The target is chorismate mutase from Chloroflexota.

Target sequence: MKNLPENTSNVCGIRGATTAKENSKSAIINATTELLEKLTSENDVSLDSIAAVFFTTTNDLNAEFPAAAARKLGWLDIPLLGSLEIDVPNAPQYCIRVMILINTQKTNTEIKHIYLHGAQDLRNRKPT

Starting antibody Fv: VH: QVQLQQSGPELVKPGASVKMSCKASGYTFTKYLMGWVKQRTGQGLEWIGEIILVSGYSYYNEKFKDKATLTADKSSNTAYMQLSSLTSEDSAVYFCARTNLRSPYGMDYWGQGTTVTVSS VL: DIELTQSPASLSASVGETVTITCRASGNINNRLAWYQQKQGKSPQLLVYKASILADGVPSRFSGSGSGTQYSLKINSLQPEDFGSYYCQHHRFYKKVTFGGGTKLEIK

Predicted structure:
């Protein structure tokens, strides 16, 4: 881990994705909760360090806001924003993506991005 | 003044259940987690689980997931733990303790403990 | 899961002495370590959090230190009220909370 200058911090992004079993309130909440738990636990994130959280869903998931999972986890004072994902043909279905912006002393190589269930192929995507 | 007032001692028979309470005062209940800790006589501290008081969502030590159930009533600022299928191994003092949800770095206030004695 | 190993398990010391209690984690816990004091028959009380920050009202003769996997609680100039049991604790967000096995500090 590299030290930052005294009295400064960096912003890092933590990416994650998962899939819901179906388009239902409970399935979206359960999948998003699991993803948020893994993202925060694997990266040692405290709520104090979170600047913002962005969610996307594919258009086949509209039964509930993924941000409701963050509220269930007690993320009451954290800015949360949800959106639709770009509708690219052959992209994963039933997919929830998350970006967490954190204030941290960690470098980008120390951040652990989390890809679960039907979203695991997104981690292994190679540029061409 | 922060206080966590726990229910009184319980003398119970093997196989029964017990539900104990932890009433909070002097602070905003829903800004905290409530944790539960077991201590057998002359032994150390063992974490049972925590409940996120704003939502009722709970985390358990795997050892206790089939033993303990954590609940809360936001309207009365009271957290509960139910222990089921009691055995002599469950005879202990049980503490509740709060943790700041935003800054979860320690259990800063503890209840006085509830003694459970399983008579077998 | 992270395991915490406290040492020593018991310690005898006189009023006025300085003692150090250690807590070793099975993996890096990034200073997410707390120390508690428990007097006989009482509930635990928070002494230190984030490895080194004293809780409100805790005398300055207590200090915490360490990083990574190795942590210590130091008590300078022991007072009669300092005898009891001491526990370290690791709390990881949305994960199992872990206590050390404890250290009993007795009067010599």
């Amino acid at each position: 881990m590299k030290n930052l200058p005294e009295n400064t911090s960096n912003v890092c992004g933590i990416r994650g994705a998962t899939t819901a079993k179906e388009n239902s309130k409970s399935a979206i909440i359960n999948a998003t909760t699991e993803l948020l738990e893994k993202l925060t636990s694997e990266n040692d994130v405290s709520l104090d360090s979170i600047a913002a959280v962005f969610f996307t869903t594919t258009n086949d998931l509209n039964a509930e806001f993924p941000a409701a999972a963050a509220r269930k986890l007690g993320w009451l004072d954290i800015p949360l924003l949800g959106s639709l994902e770009i509708d690219v043909p052959n992209a994963p279905q039933y997919c929830i993506r998350v970006m967490i912006l954190i204030n941290t002393q960690k470098t980008n190589t120390e951040i652990k991005h989390i890809y679960l269930h039907g979203a695991q192929d997104l981690r292994n995507r190679k540029p061409t | 003044q922060v206080q966590l007032q726990q229910s009184g001692p319980e003398l119970v028979k093997p196989g029964a259940s017990v539900k104990m309470s932890c009433k909070a005062s002097g602070y905003t209940f829903t800004k905290y987690l409530m944790g539960w800790v077991k201590q057998r006589t002359g032994q150390g501290l063992e974490w049972i689980g925590e409940i996120i008081l704003v939502s009722g969502y709970s985390y358990y030590n795997e050892k206790f997931k089939d033993k303990a159930t954590l609940t809360a009533d936001k309207s009365s600022n009271t957290a509960y733990m139910q222990l089921s299928s009691l055995t002599s191994e469950d005879s202990a003092v049980y503490f509740c303790a709060r943790t700041n949800l935003r800054s979860p770095y320690g259990m800063d206030y503890w209840g006085q403990g509830t003694t459970v004695t399983v008579s077998s | 899961d992270i395991e915490l190993t406290q040492s020593p398990a018991s310690l005898s010391a006189s009023v006025g002495e300085t003692v150090t209690i250690t807590c070793r984690a099975s993996g890096n816990i990034n200073n997410r370590l707390a120390w508690y004091q428990q007097k006989q028959g009482k509930s635990p009380q928070l002494l230190v959090y984030k490895a080194s920050i004293l809780a409100d009202g805790v005398p300055s003769r207590f200090s915490g230190s360490g990083s990574g996997t190795q942590y210590s609680l130091k008590i300078n100039s022991l007072q009669p009220e300092d005898f009891g049991s001491y526990y370290c604790q690791h709390h990881r967000f949305y994960k199992k909370v872990t206590f050390g096995g404890g250290t009993k500090l007795e009067i010599k």

Every structure and binding outcome here is a computed prediction, and nothing has been measured. Numbering is sequential along each chain; H: and L: mark the antibody's heavy and light chains, and unprefixed residues are the target's.

Q: What happens with histidine in place of H:Ile52, asparagine in place of H:Ser55, and tyrosine in place of both H:Arg102 and L:Lys95? The isoleucine rests against Leu73, the serine hydrogen-bonds to the Lys72 backbone, the arginine forms salt bridges with Asp48 and Asp77, and the lysine grazes Ser41.

A: Predicted binding is far weaker, so the starting design remains the parent sequence. The model cannot place this variant reliably. Removing a positive charge beside two aspartates is one plausible cause.

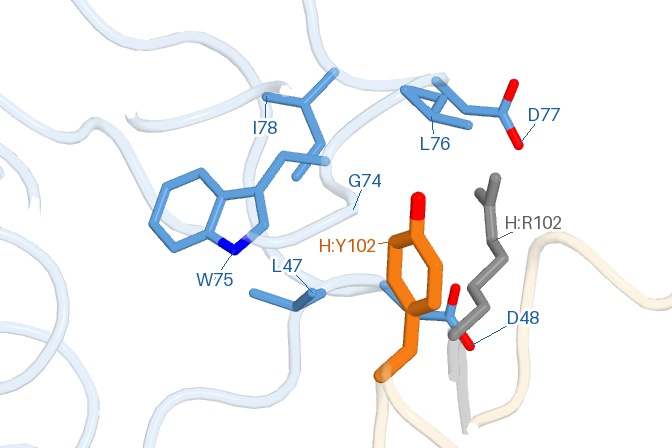
Tyrosine (orange) in place of H:Arg102 (gray), with target residues including Asp48 and Asp77 in blue. These views use one predicted model apiece and draw its polar contacts as dashes; a bond that most other predictions lack is treated as absent in the text.

Q: What about threonine in place of H:Ile52, alanine in place of L:Arg92, tyrosine in place of L:Phe93 and isoleucine in place of L:Tyr94? The first three originals touch Leu73, the Ser41 backbone and Leu47, respectively. L:Tyr94 lies against Glu37 and Leu73, hydrogen-bonding to Trp75 and the Leu73 backbone.

A: This variant is much less likely to bind, by the model, and its position is uncertain. Isoleucine cannot make the tyrosine's side-chain hydrogen bonds, which may contribute.

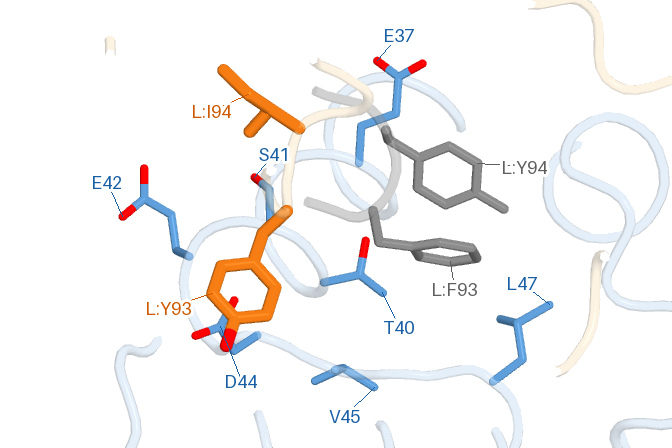
Tyrosine in place of L:Phe93 and isoleucine in place of L:Tyr94, overlaid on the parent's pose near Glu37, Thr40 and Leu47.

Q: Suppose we put isoleucine in place of H:Val54, tryptophan in place of H:Tyr57, phenylalanine in place of H:Leu101 and lysine in place of L:Asn30? The valine touches Leu76 and the leucine Gly74. The tyrosine meets Thr33, Lys72 and Leu73 and hydrogen-bonds to Glu37, while the asparagine hydrogen-bonds to Asp44.

A: The step is predicted to weaken binding. The packing survives, and phenylalanine also reaches Leu47, but the hydrogen bonds to Glu37 and Asp44 disappear. Extra bulk apparently does not make up for them.

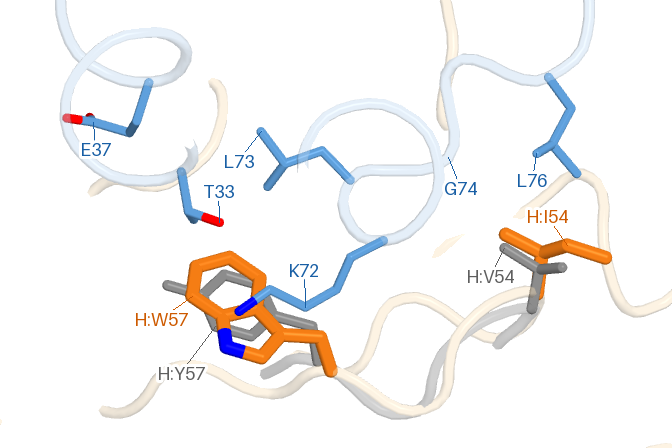
Tryptophan in place of H:Tyr57 and isoleucine in place of H:Val54, near Glu37, Leu73 and Leu76.

Q: How does the design fare with asparagine in place of H:Ile52, lysine in place of H:Tyr57, threonine in place of H:Ser103 and tyrosine in place of L:Arg92? The first two originals share Leu73, the serine brushes Asp48, and the arginine bonds to the Ser41 backbone.

A: It scores far below the parent sequence, with no dependable placement. Two polar replacements probably suit the hydrophobic Leu73 poorly, though neither is tested alone.

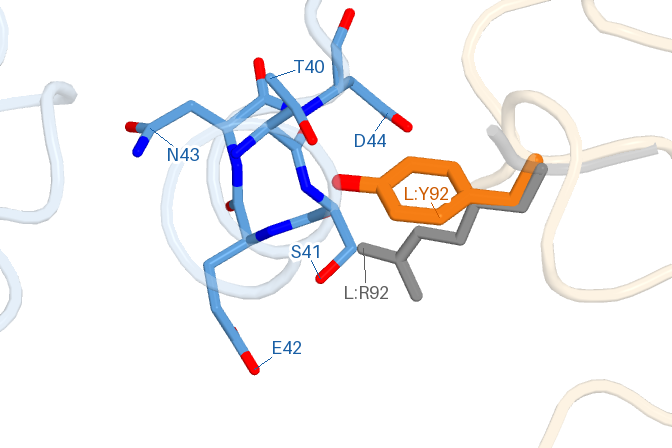
Tyrosine in place of L:Arg92, overlaid on the parent's pose near Ser41 and Asp44.

Q: And asparagine in place of H:Ser55, arginine in place of H:Tyr59, proline in place of H:Leu101 and serine in place of L:Tyr94? H:Ser55 hydrogen-bonds to Lys72, H:Tyr59 to Glu37, and L:Tyr94 to Leu73 and Trp75, while H:Leu101 touches Gly74.

A: The combination is predicted to be very damaging, and no clear binding arrangement emerges. Serine is probably too short to stand in for tyrosine, and proline may distort its loop.

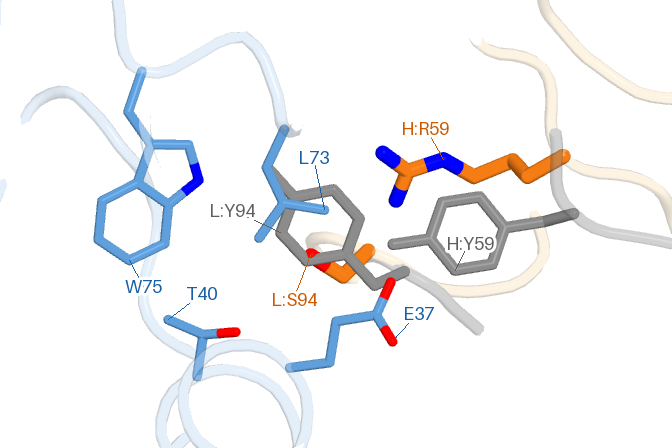
Serine in place of L:Tyr94 and arginine in place of H:Tyr59, near Glu37, Leu73 and Trp75.

Q: What does leucine do in place of L:Phe93, whose ring sits against Leu47?

A: It is predicted to strengthen binding, and this variant becomes the parent sequence. The leucine keeps the Leu47 contact, while H:Leu101 now reaches Leu47 and L:Tyr94 reaches Thr40. A smaller hydrophobic side chain may let its neighbours settle closer.

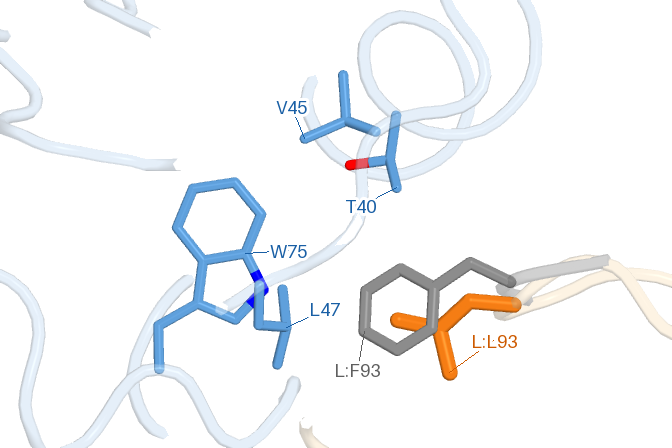
Leucine in place of L:Phe93, near Thr40, Val45 and Leu47.

Q: What follows from threonine in place of H:Ser55, aspartate in place of H:Ser103, methionine in place of L:His91 and tyrosine in place of L:Arg92? In this parent, the serines hydrogen-bond to Lys72 and Asp48, respectively. The histidine makes no lasting contact, and the arginine touches Ser41 and pairs with Asp44.

A: Predicted binding is stronger, and all four changes carry forward. Threonine preserves the bond to the Lys72 backbone, aspartate meets Ser46, tyrosine covers Ser41 and Asp44, and methionine finds no steady partner. H:Arg102 gains a backbone-to-backbone hydrogen bond with Leu47, although H:Tyr59 loses Glu37 and H:Leu101 loses Gly74. A better fit around Ser46 and Leu47 may outweigh those losses, but no single change can be credited.

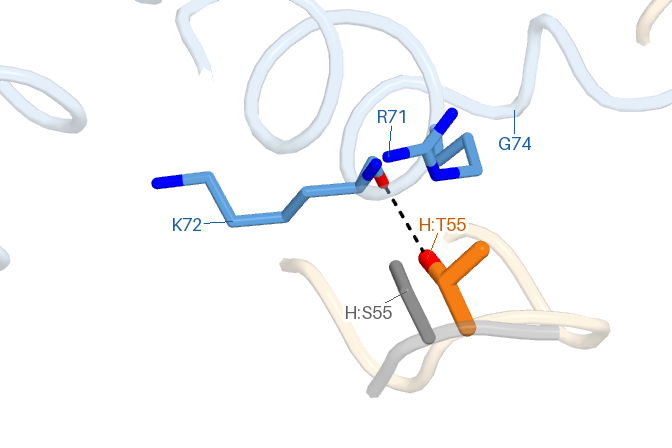
Threonine in place of H:Ser55, near Arg71, Lys72 and Gly74.

Q: What if phenylalanine goes in place of H:Tyr57, L:Tyr92 and L:Leu93, with leucine in place of L:Tyr94? H:Tyr57 hydrogen-bonds to Glu37, L:Tyr92 covers Ser41 and Asp44, L:Leu93 touches Thr40 and Leu47, and L:Tyr94 bonds to Leu73 and Trp75.

A: The variant scores below the parent sequence. L:Phe92 adds contacts with Thr40 and Val45, but L:Phe93 shifts to Leu73, H:Leu101 leaves Leu47, and all three hydrogen bonds vanish. This suggests that the hydroxyls of H:Tyr57 and L:Tyr94 supply something packing alone does not.

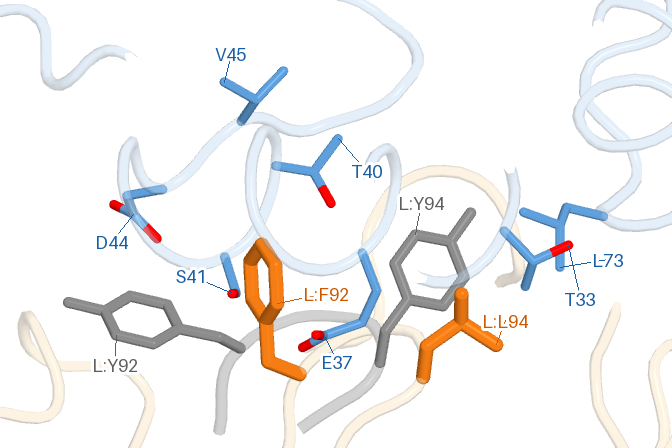
Leucine in place of L:Tyr94 and phenylalanine in place of L:Tyr92, near Glu37, Ser41, Asp44 and Leu73.

Q: How about lysine in place of H:Arg102, glutamine in place of L:Met91, arginine in place of L:Tyr92 and serine in place of L:Lys95? H:Arg102 bridges Asp48 and Asp77, L:Met91 has no regular contact, L:Tyr92 meets Ser41 and Asp44, and L:Lys95 leans on Ser41.

A: These changes are predicted to be tolerated, scoring about the same, so the parent sequence stays. H:Lys102 keeps the Asp77 salt bridge and the Leu47 backbone bond, losing the Asp48 bridge but packing against Leu47. L:Arg92 touches Asp44, L:Ser95 only skims Ser41, and L:Gln91 gains no partner. Gains and losses may cancel.

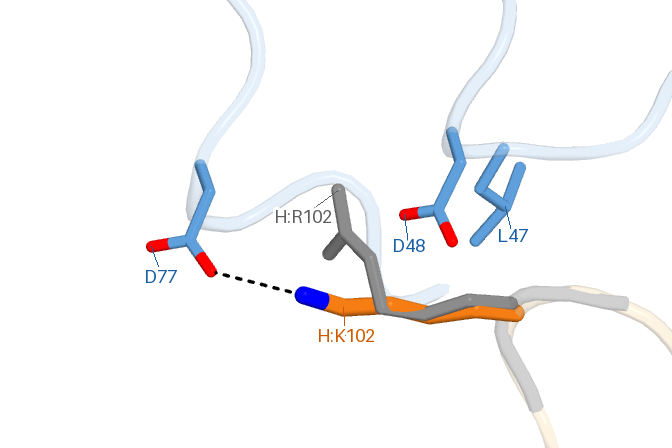
Lysine in place of H:Arg102, near Leu47, Asp48 and Asp77.

Q: What happens with just phenylalanine in place of L:Leu93, which lies against Thr40 and Leu47?

A: By the model, binding becomes far less likely. The ring meets Thr40, Val45 and Ser46 but misses Leu47. H:Tyr57 loses Thr33 and its bond to Glu37, and L:Tyr94 leaves Glu37, which engages H:Tyr59 and L:Lys95 instead. The larger side chain seems to shift the interface, in agreement with the earlier swap in the opposite direction.

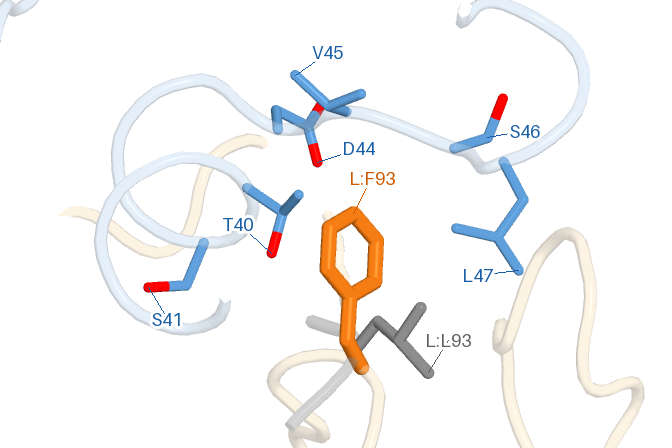
Phenylalanine in place of L:Leu93, near Thr40, Val45, Ser46 and Leu47.

Q: Suppose we have asparagine in place of H:Tyr57, isoleucine in place of H:Leu101, asparagine in place of L:Leu93 and arginine in place of L:Tyr94? Both tyrosines contact Glu37 and Leu73, and both leucines contact Leu47.

A: Predicted binding is much weaker, and the model settles on no trustworthy complex. Stripping ring and hydrophobic surface from around both target leucines is a likely reason.

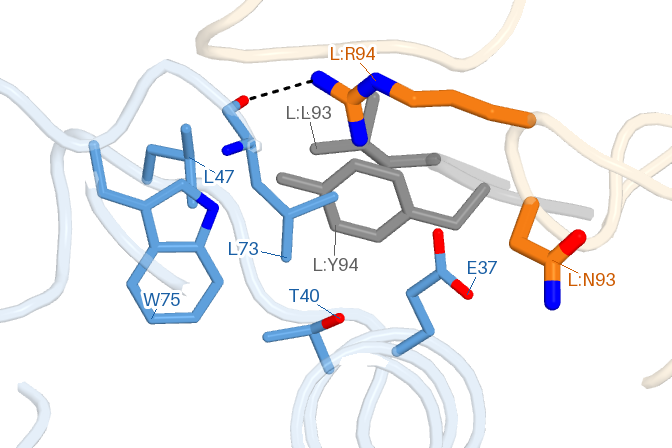
Arginine in place of L:Tyr94 and asparagine in place of L:Leu93, near Glu37, Leu47 and Leu73.

Q: What about tyrosine in place of H:Val54, isoleucine in place of H:Tyr57, serine in place of H:Leu101 and tryptophan in place of L:Tyr94? The valine touches Leu76 and the leucine Leu47, while the tyrosines supply hydrogen bonds to Glu37, Leu73 and Trp75.

A: This step is predicted to weaken binding greatly, leaving the new contacts uncertain. Tryptophan keeps an aromatic surface, but both tyrosines' hydroxyls are gone, which may be part of the cost.

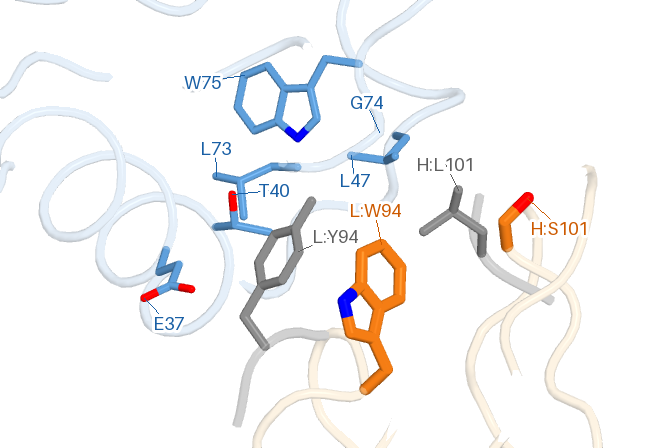
Tryptophan in place of L:Tyr94 and serine in place of H:Leu101, overlaid on the parent's pose near Leu47, Leu73 and Trp75.

Q: What comes of methionine in place of H:Leu33, lysine in place of H:Arg102, and serine in place of both H:Tyr105 and L:Lys95? H:Leu33 and H:Tyr105 have no persistent target contact, H:Arg102 pairs with Asp48 and Asp77, and L:Lys95 touches Ser41.

A: The set is predicted to be advantageous, and all four changes join the parent sequence. H:Lys102 again rests on Leu47 and Asp48, keeping the backbone bond and the Asp77 bridge. L:Ser95 grazes Ser41, and the other two still lack steady contact. Because H:Lys102 and L:Ser95 also appear in an earlier neutral step, the contacts do not explain the gain.

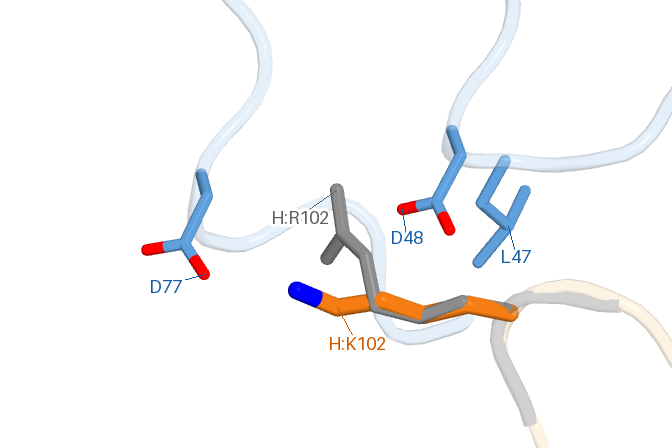
Lysine in place of H:Arg102, with Leu47, Asp48 and Asp77.

Q: And alanine in place of both H:Leu53 and H:Ser58, leucine in place of H:Asn100 and arginine in place of L:Tyr92? Only the tyrosine consistently touches the target, at Ser41 and Asp44.

A: Predicted binding is essentially unchanged, and the parent sequence is kept. Arginine gives up Ser41 but forms a salt bridge with Asp44, perhaps an even trade. The heavy-chain replacements make no lasting contacts.

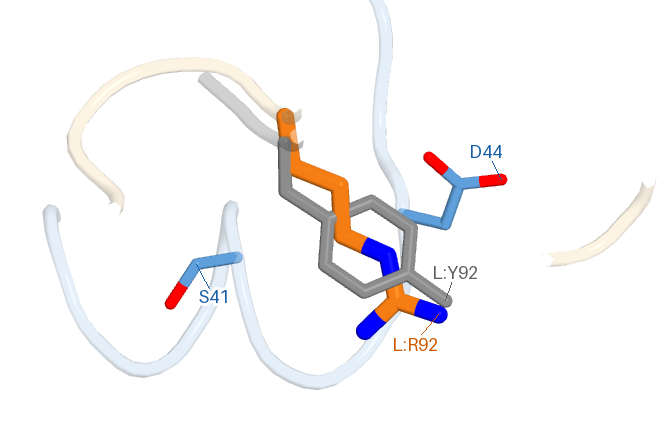
Arginine in place of L:Tyr92, near Ser41 and Asp44.

The best design comes from the thirteenth step, and its predicted binding is far stronger than the starting design's. It carries H:Met33, H:Thr55, H:Lys102, H:Asp103, H:Ser105, L:Met91, L:Tyr92, L:Leu93 and L:Ser95.

Final sequence: VH: QVQLQQSGPELVKPGASVKMSCKASGYTFTKYMMGWVKQRTGQGLEWIGEIILVTGYSYYNEKFKDKATLTADKSSNTAYMQLSSLTSEDSAVYFCARTNLKDPSGMDYWGQGTTVTVSS VL: DIELTQSPASLSASVGETVTITCRASGNINNRLAWYQQKQGKSPQLLVYKASILADGVPSRFSGSGSGTQYSLKINSLQPEDFGSYYCQHMYLYSKVTFGGGTKLEIK

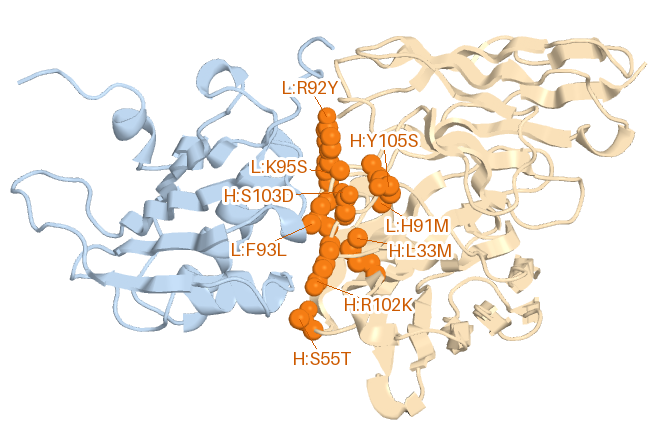
The final complex, with the target pale blue, the binder pale orange and the changed side chains as orange spheres.

So what does this target want? The predictions favor aliphatic side chains against its leucines: H:Ile52 on Leu73, H:Val54 on Leu76, and H:Leu101 and L:Leu93 on Leu47. The preference for L:Leu93 over phenylalanine is the only one tested in isolation. They also favor H:Tyr57 and L:Tyr94, which combine ring packing with hydrogen bonds to Glu37, Leu73 and Trp75.

Around these, the model favors a small hydroxyl-bearing residue such as H:Thr55 at the Lys72 backbone, and positive charges facing the aspartates: H:Lys102 at Asp77 and the never-varied L:Arg32 at Asp44. Light-chain position 92 appears to accept either tyrosine or arginine.

The predictions argue against phenylalanine in place of L:Leu93, polar residues in place of H:Ile52, and replacing H:Tyr57 or L:Tyr94. Every variant that alters one of those last three residues scores below its parent sequence, though always alongside other changes.